Researcher: The target is a glyoxalase-like domain-containing protein from Actinomycetes, and the binder is an antibody Fv.

Target sequence: MSTIKQFQVTFDCADPVRLAAFWCEVLGYVMPEVPEGFATWEECFRSLPPEDAIYFACTDPTDVAPRLLFQRVPEGKVAKNRVHLDVRAGVGLVGDERLATLEAECARLMALGAKHVLTQRADGVNESCITMQDIEGNEFCLA

Starting design: VH: EVQLVESGGGLVKPGGSLKLSCAASGFYIRLKSVSWVRQTPEKRLEWVAMISVVTDEDYYPDSVKGRFTISRDNAKNTLYLQMSSLRSEDTAMYYCARVGNSGDFDYWGQGTLVTVSA VL: DIQMTQSPASQSASLGESVTITCLASQTNGNSIAWYQQKPGKSPQLLIYAVSKLADGVPSRFSGSGSGTKFSFKISSLQAEDFVSYYCQQFLNNQFTFGGGTKLEIK

Co-folded model of the target and the binder:
Amino acid sequence: MSTIKQFQVTFDCADPVRLAAFWCEVLGYVMPEVPEGFATWEECFRSLPPEDAIYFACTDPTDVAPRLLFQRVPEGKVAKNRVHLDVRAGVGLVGDERLATLEAECARLMALGAKHVLTQRADGVNESCITMQDIEGNEFCLA
Amino acid sequence: EVQLVESGGGLVKPGGSLKLSCAASGFYIRLKSVSWVRQTPEKRLEWVAMISVVTDEDYYPDSVKGRFTISRDNAKNTLYLQMSSLRSEDTAMYYCARVGNSGDFDYWGQGTLVTVSA
Amino acid sequence: DIQMTQSPASQSASLGESVTITCLASQTNGNSIAWYQQKPGKSPQLLIYAVSKLADGVPSRFSGSGSGTKFSFKISSLQAEDFVSYYCQQFLNNQFTFGGGTKLEIK
């Protein structure tokens, strides 16, 4: 019997704390408790030397789904990503109810700084999905 | 200012156990890789354990694997080394060290002495 | 396993001279090499990281170089405080390996 390996998802990014906070809103993940003396992790990170403000992570509070690591890098995104996350926002839904649910989630995430890219409606073979970009331009799908 | 302060060293008999602590200040151990490094009486430096911020896993050389366990309490900003099945060759000054972004040890504590002797 | 062979184990020199210490790695990625100074009774202090980069506050008379499996550490214009011990170290595949050390003694 082969062993199933666990994995982690790592985002190269400009702002680890902000991107982590966004993905917590997307997935229901949590960030660690903010250190005493600070109101937010953003405030804490601004007080750190740049070399100490490289890595930040958020986690599934039920300890089931993979950890997300956010790693600050100097280079920006150049082209469309060839890997993206599919966020299961419409599980068990079909037709108009599914599309309405995905559209409501899209609107919520747009209010948090995400961008809509494309809505693909149901076509008899595939159900609807919505392609978006996160606050640093990484593509993901609501499905 | 980054500071690392080790404690918990002492005299222990072969086969015994000891737990070392390292209080960190000036940085958050949750945000960095952190390590234990020892120096033998012959002045050799030997790495003994690390927790990686990148993988969130602990790593050990073969010489201590299965006998030593690194752990941390992020809320207390404290690193630990649980040592068991101690041998005379484990006698050393044990340093807590922070791992820099290029795999260097950029900050070290003052050390705590562990002596394993009958 | 990864080995770091540091030479020489000891070296005598006079004030104002230059010395070079060498480390040979049995395996390396060519990038994650550090050098440390250790004064008697003190913990090691980082001098050089990433082969050739000086740590903050380290005088420019210290330098590092190398590629492939051979790495060199040089002290130019030796000062009295430089006659202490030095160690190289590599990080590869989540493991750290130190060289055996070099004690620098005043002639």

What is the site like?

Modeller: The structures and binding effects here are all inferred by computation, not measured. Numbering runs sequentially along each chain. The target offers a hydrophobic patch around P35, W41, C44, F45 and L48, an acidic pair at E51 and D52, and a surface formed by Q8, Y55 and R67. The heavy chain starts with CDR-H1 on the patch, CDR-H1 and CDR-H3 at the acidic pair, and CDR-H2 on the third surface.

Researcher: Are heavy-chain G to K at position 26 and Y to W at position 28 likely to harm binding?

Modeller: No, they are predicted to be neutral, and the parent sequence stays. Position 26 makes no lasting contact either way. Tryptophan keeps the tyrosine's contacts with target P35, C44 and L48 and adds F38, but heavy-chain K32 loses its hydrogen bond to the target's E51 backbone. These effects may cancel.

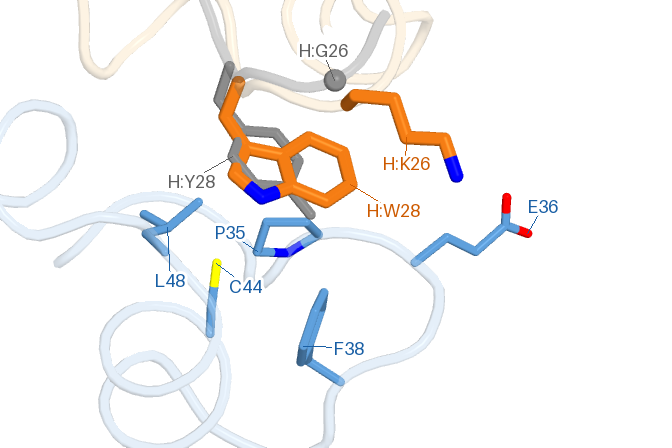
Heavy-chain G to K at position 26 and Y to W at position 28, with old side chains gray, new ones orange, and target P35, F38, C44 and L48 blue. The close-ups each come from a single predicted structure, whose polar contacts are dashed; the discussion ignores those that don't recur across predictions.

Researcher: Is binding impaired by heavy-chain L to V at position 31 and K to R at position 32?

Modeller: Yes, predicted binding falls sharply, so neither is kept. Leucine rests against target W41 and F45, while lysine bonds to the target's E51 backbone and forms a salt bridge with D52. The variant cannot be placed reliably. Valine may be too short for those aromatic rings, but either mutation could be responsible.

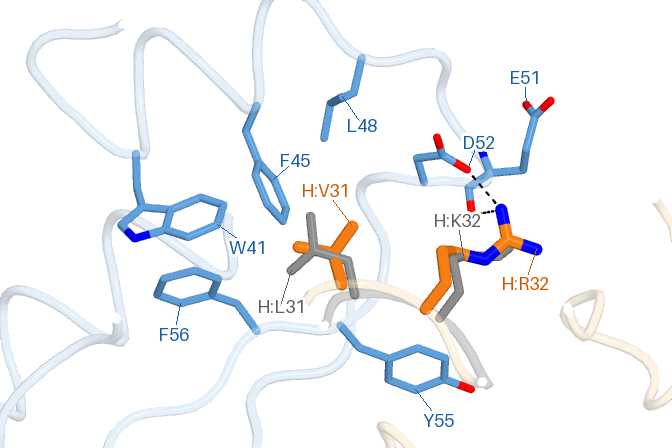
Heavy-chain L to V at position 31 and K to R at position 32, with target W41, F45, E51 and D52.

Researcher: Are heavy-chain R to Y at position 30 and L to N at position 31 deleterious?

Modeller: No, the computed effect is about neutral, leaving the parent sequence unchanged. Tyrosine retains arginine's contact with target P32, adds F56 and A57, and hydrogen-bonds to the A57 backbone. Asparagine keeps target F45 but loses W41, which heavy-chain Y28 picks up. Heavy-chain K32 also loses its bond to target E51, so losses may offset gains.

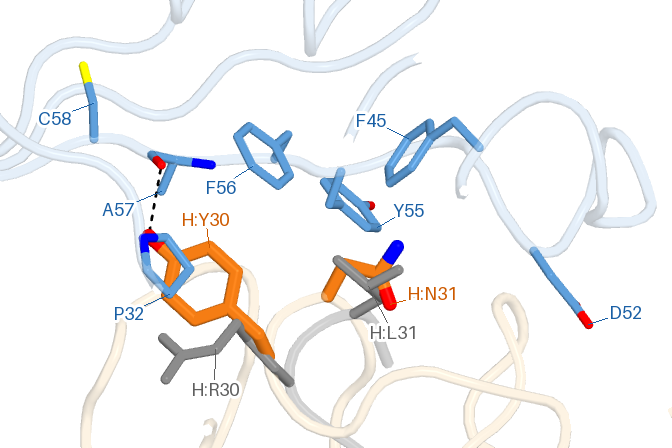
Heavy-chain R to Y at position 30 and L to N at position 31, with target P32, F45, F56 and A57.

Researcher: Is the variant with heavy-chain Y to L at position 28 and K to M at position 32 a worse binder than the parent sequence?

Modeller: No, it is predicted to be better and becomes the parent sequence. Leucine keeps only target P35, giving up C44 and L48. Methionine lies against target D52, replacing lysine's salt bridge and hydrogen bond. Avoiding the cost of stripping water from a charged lysine might help, but the contacts alone do not explain the gain.

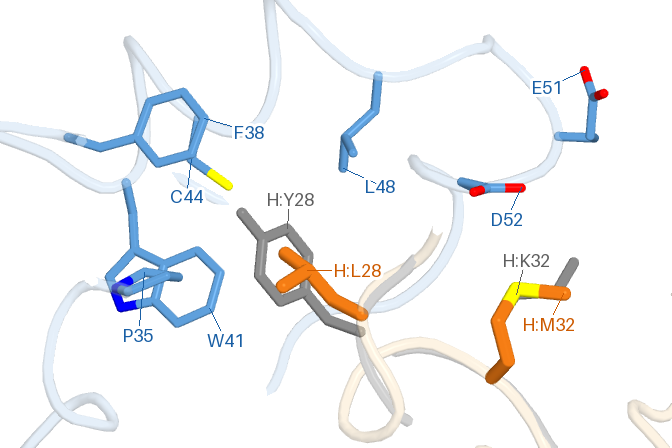
Heavy-chain Y to L at position 28 and K to M at position 32, with target P35, C44, L48 and D52.

Researcher: Can I order heavy-chain L to T at position 31 and D to N at position 56 without worrying about losing binding?

Modeller: No, binding is expected to drop steeply, and both are discarded. Threonine offers less hydrophobic surface than the leucine against target W41 and F45, and asparagine removes a negative charge beside target R67. Either could matter, though the variant's placement is too uncertain to tell.

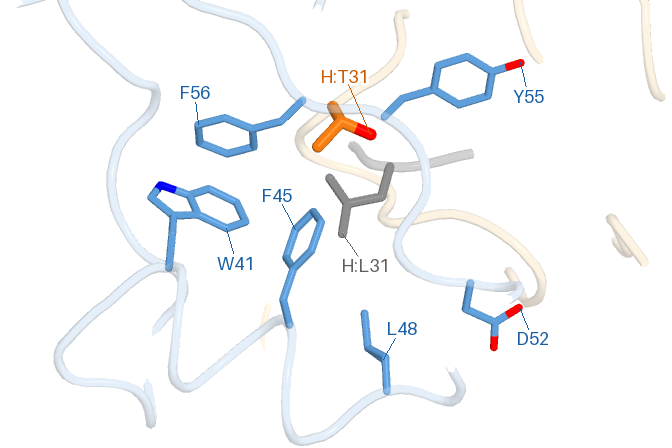
Heavy-chain L to T at position 31, with target W41, F45 and F56.

Researcher: Are heavy-chain V to E at position 53 and N to R at position 101 likely to be harmful?

Modeller: Yes, very harmful in the prediction, so the parent sequence stands. Glutamate preserves valine's contacts with target Y55 and R67 and adds a salt bridge to R67. Arginine touches target I54, replacing asparagine's bond to the E51 backbone. Meanwhile, heavy-chain V54 loses its backbone bond to target R67, and heavy-chain M32 leaves target D52. These losses may outweigh the new salt bridge.

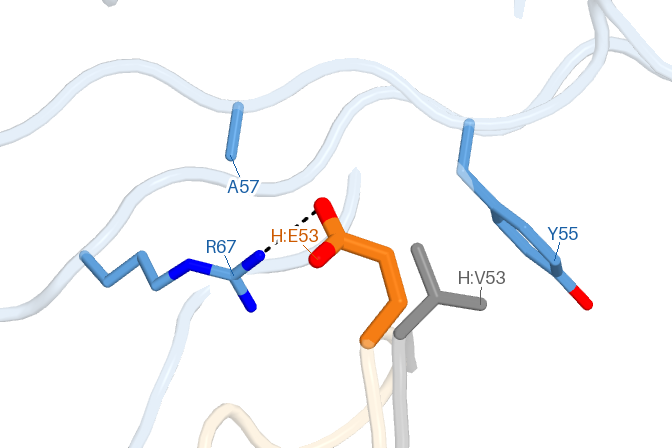
Heavy-chain V to E at position 53, with target Y55, A57 and R67.

Researcher: Do heavy-chain L to F at position 28 and L to N at position 31 impair binding?

Modeller: Yes, modelled binding is weaker, and neither is retained. Phenylalanine extends from target P35 to F38, W41, C44 and L48. Asparagine keeps target W41 and F45 and bonds to the Y55 backbone, while heavy-chain A75 gains a backbone bond with target E36. However, heavy-chain M32 leaves target D52, and heavy-chain N101 switches its hydrogen bond from target E51 to Y55. Broader contact may not compensate for loosening the hold on the acidic pair.

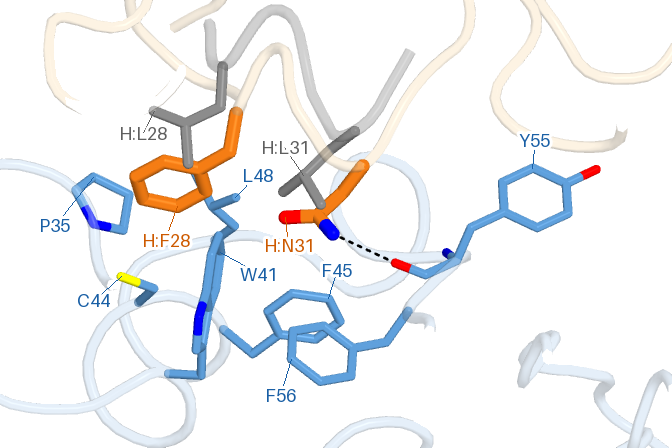
Heavy-chain L to F at position 28 and L to N at position 31, with target P35, W41, F45 and Y55.

Researcher: Are heavy-chain G to S at position 26 and V to D at position 53 deleterious?

Modeller: Yes, they are predicted to be strongly deleterious and are dropped. Glycine only grazes target D52, whereas valine sits against target Y55 and bonds through its backbone to R67. No dependable arrangement emerges for the variant. An acid may suit position 53 poorly, as the glutamate round also suggests, though neither round isolates it.

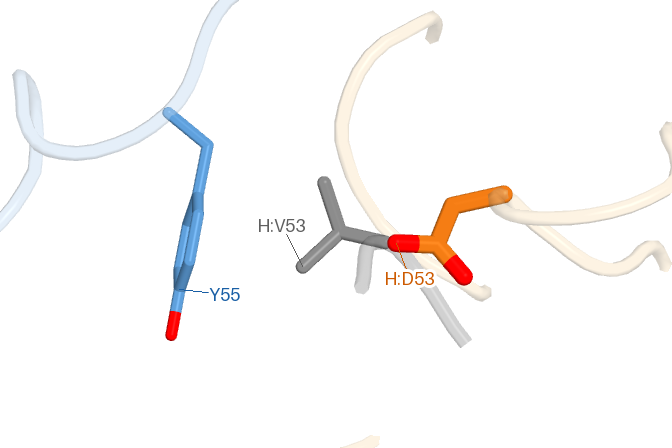
Heavy-chain V to D at position 53, with target Y55.

Researcher: With heavy-chain I to L at position 29 and T to D at position 55, is binding worse than for the parent sequence?

Modeller: No, it is computed to be roughly equivalent, so the parent sequence remains. Neither residue at position 29 consistently engages the target. Aspartate, like threonine, merely brushes target Q8 and R67, perhaps too lightly for its charge to help.

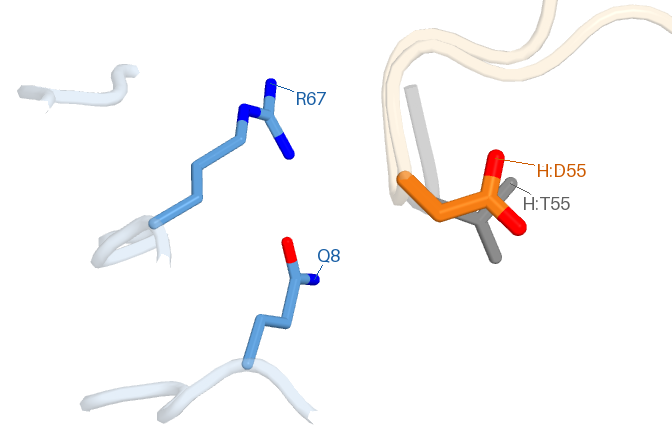
Heavy-chain T to D at position 55, with target Q8 and R67.

Researcher: Can I order heavy-chain L to W at position 31 and D to H at position 56 without risking binding?

Modeller: No, a large loss is predicted, so neither goes forward. Tryptophan may crowd the space leucine fills beside target W41 and F45, and histidine removes the acid next to target R67. Both explanations are tentative because the variant has no trustworthy placement.

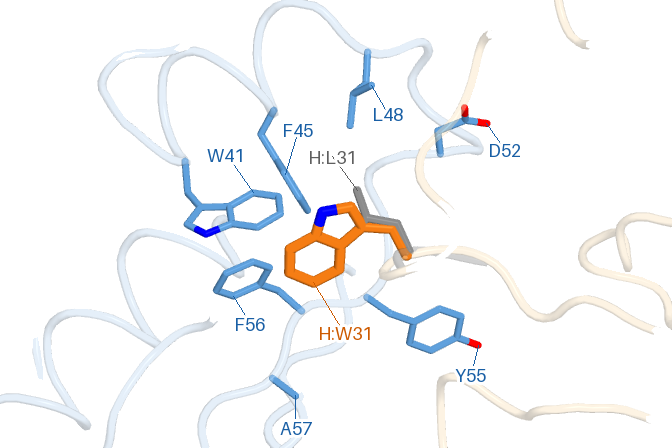
Heavy-chain L to W at position 31, overlaid on the parent sequence's pose, with target W41, F45 and F56.

Researcher: Are heavy-chain R to E at position 30 and E to L at position 57 likely to hurt binding?

Modeller: No, they are predicted to help, and both join the parent sequence. Arginine at this stage touches target P32 and W41, while glutamate keeps only W41. Position 57 has no persistent contact before or after. The redistribution of charge may matter, but the contacts offer no clear explanation.

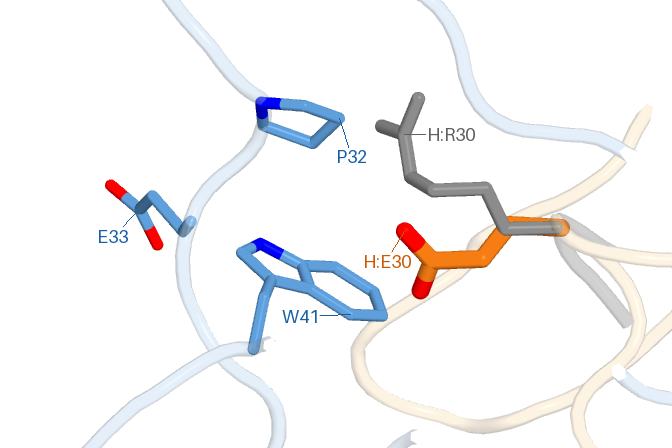
Heavy-chain R to E at position 30, with target P32, E33 and W41.

Researcher: Is binding impaired by heavy-chain L to R at position 28 and G to N at position 103?

Modeller: Not at all; predicted binding is enhanced, and both are carried forward. Arginine keeps leucine's contact with target P35 and adds C44, plausibly using its long hydrocarbon stem while its charge stays in water. Heavy-chain L31 also gains target F56. Position 103 makes no steady contact either way, but could contribute through loop shape.

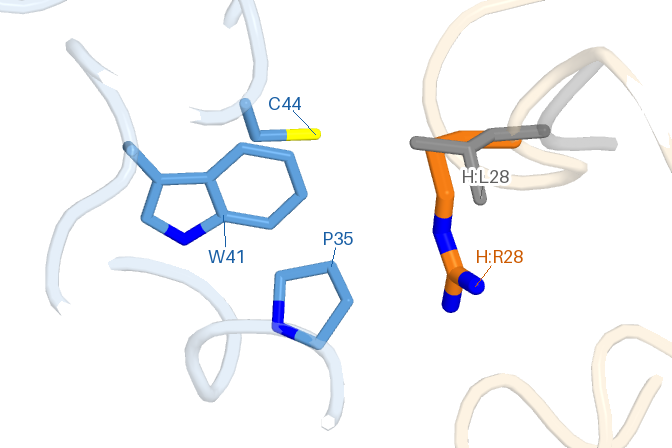
Heavy-chain L to R at position 28, with target P35, W41 and C44.

Researcher: Are heavy-chain G to F at position 26 and T to S at position 55 deleterious?

Modeller: No, they are modelled as neutral, and the parent sequence is unchanged. Before and after, position 26 only skims target L48, and position 55 target Q8 and R67. Even the large phenylalanine ring finds little to rest on.

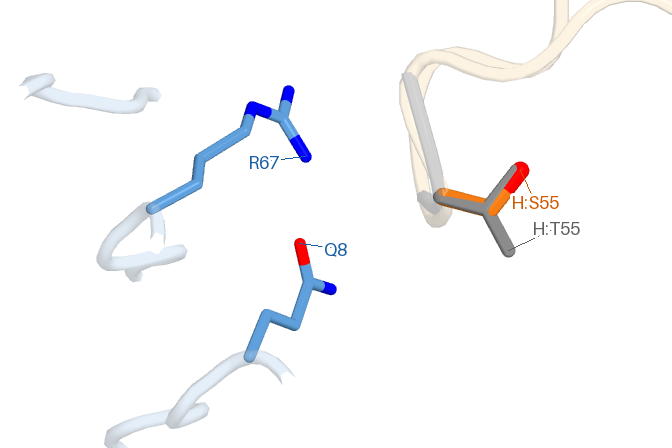
Heavy-chain T to S at position 55, with target Q8 and R67.

Researcher: Is the variant with heavy-chain L to M at position 31 and T to N at position 55 worse than the parent sequence?

Modeller: Yes, its predicted binding is far worse, and it is set aside. Methionine keeps target W41 and F45 but trades F56 for L48 and A53. Position 55 still only grazes target Q8 and R67. Leucine's branched shape may fit the aromatic patch better than flexible methionine, though the asparagine could share the blame.

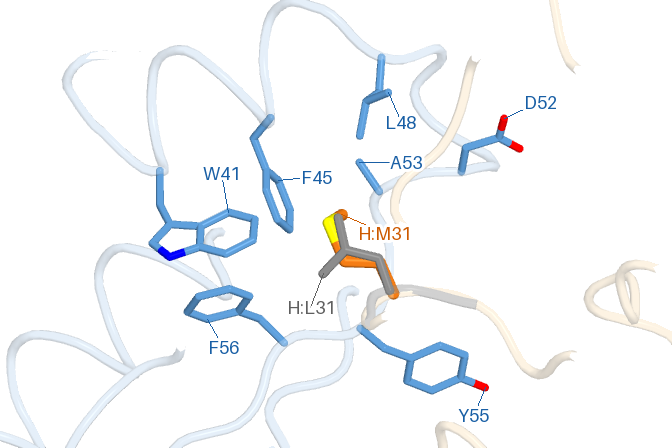
Heavy-chain L to M at position 31, with target W41, F45, L48, A53 and F56.

Researcher: Can I order heavy-chain G to M at position 26 and R to K at position 98 and expect binding to hold?

Modeller: No, computed binding drops greatly, so neither is adopted. Methionine loses glycine's faint contact with target L48. Lysine retains the salt bridge to target D52, so the contacts explain little. Arginine's flat, branched tip may provide a geometry that charge alone cannot.

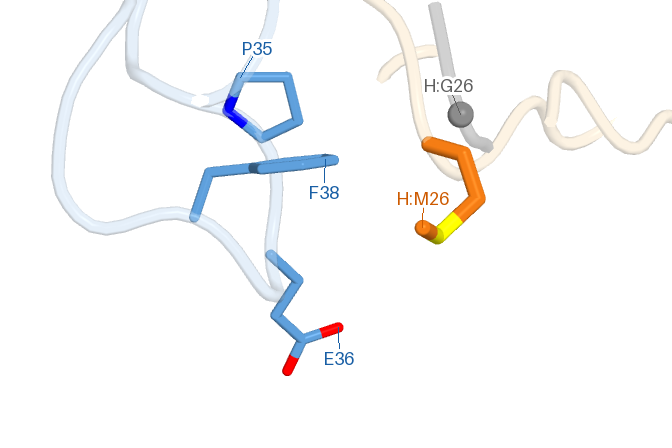
Heavy-chain G to M at position 26, with the previous binder overlaid on the new pose beside target P35, E36 and F38.

Researcher: Are heavy-chain E to D at position 30 and R to Y at position 98 likely to be harmful?

Modeller: Yes, severe harm is predicted, and the parent sequence stays. Aspartate shortens the side chain touching target W41, and tyrosine cannot reproduce arginine's salt bridge with target D52. Losing that arginine is a plausible cause, but the variant's position is too uncertain to read new contacts.

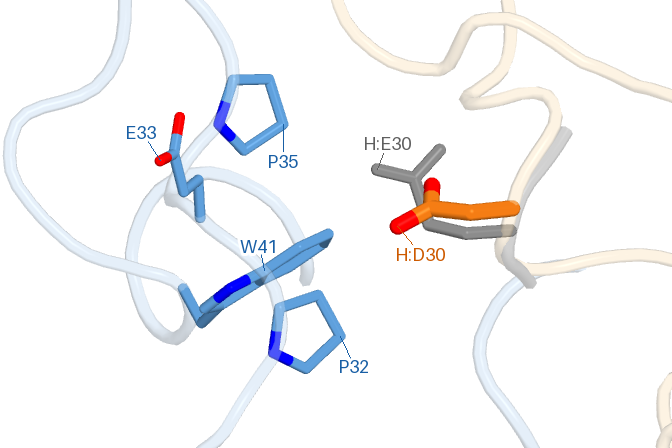
Heavy-chain E to D at position 30, overlaid on the parent sequence's pose, with target P32, E33, P35 and W41.

Researcher: Which design is best overall?

Modeller: The one carrying heavy-chain R28, E30, M32, L57 and N103, with the light chain unchanged. Its interface is confidently modelled, and its predicted binding is far better than the starting design's.

Final design: VH: EVQLVESGGGLVKPGGSLKLSCAASGFRIELMSVSWVRQTPEKRLEWVAMISVVTDLDYYPDSVKGRFTISRDNAKNTLYLQMSSLRSEDTAMYYCARVGNSNDFDYWGQGTLVTVSA VL: DIQMTQSPASQSASLGESVTITCLASQTNGNSIAWYQQKPGKSPQLLIYAVSKLADGVPSRFSGSGSGTKFSFKISSLQAEDFVSYYCQQFLNNQFTFGGGTKLEIK

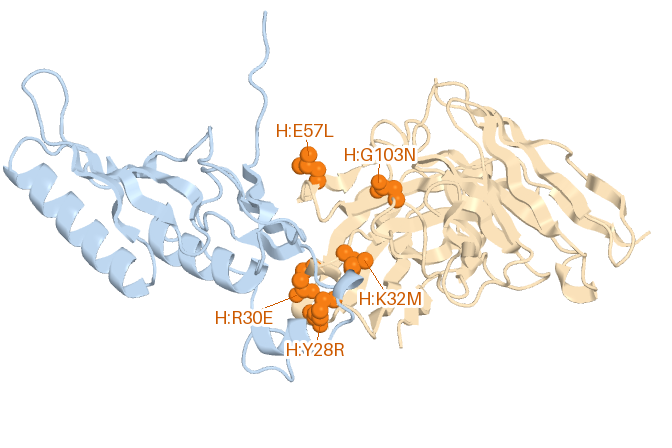
The whole final complex, with the target pale blue, the binder pale orange, and side chains that differ from the start as orange spheres.

Researcher: What does this target want from a binder?

Modeller: The predictions favor an interface carried by the heavy chain. At the hydrophobic patch, they favor heavy-chain L31 against target W41, F45 and F56, flanked by heavy-chain R28 and E30. At the acidic pair, they favor heavy-chain R98 and M32 on target D52, with heavy-chain N101 bonding to the target's E51 backbone. In CDR-H2, they favor compact, hydrophobic V53 and V54, whose side chains meet target Y55 and whose backbones bond to target R67, with heavy-chain D56 alongside.

They argue against replacing heavy-chain L31, D56 or R98, or putting an acid at position 53, although asparagine at position 31 is tolerated in one pairing. Every round pairs mutations, so these individual preferences remain inferences. Extra aromatic contacts or a new salt bridge bring no predicted benefit in the rounds where contacts with the acidic pair are also lost.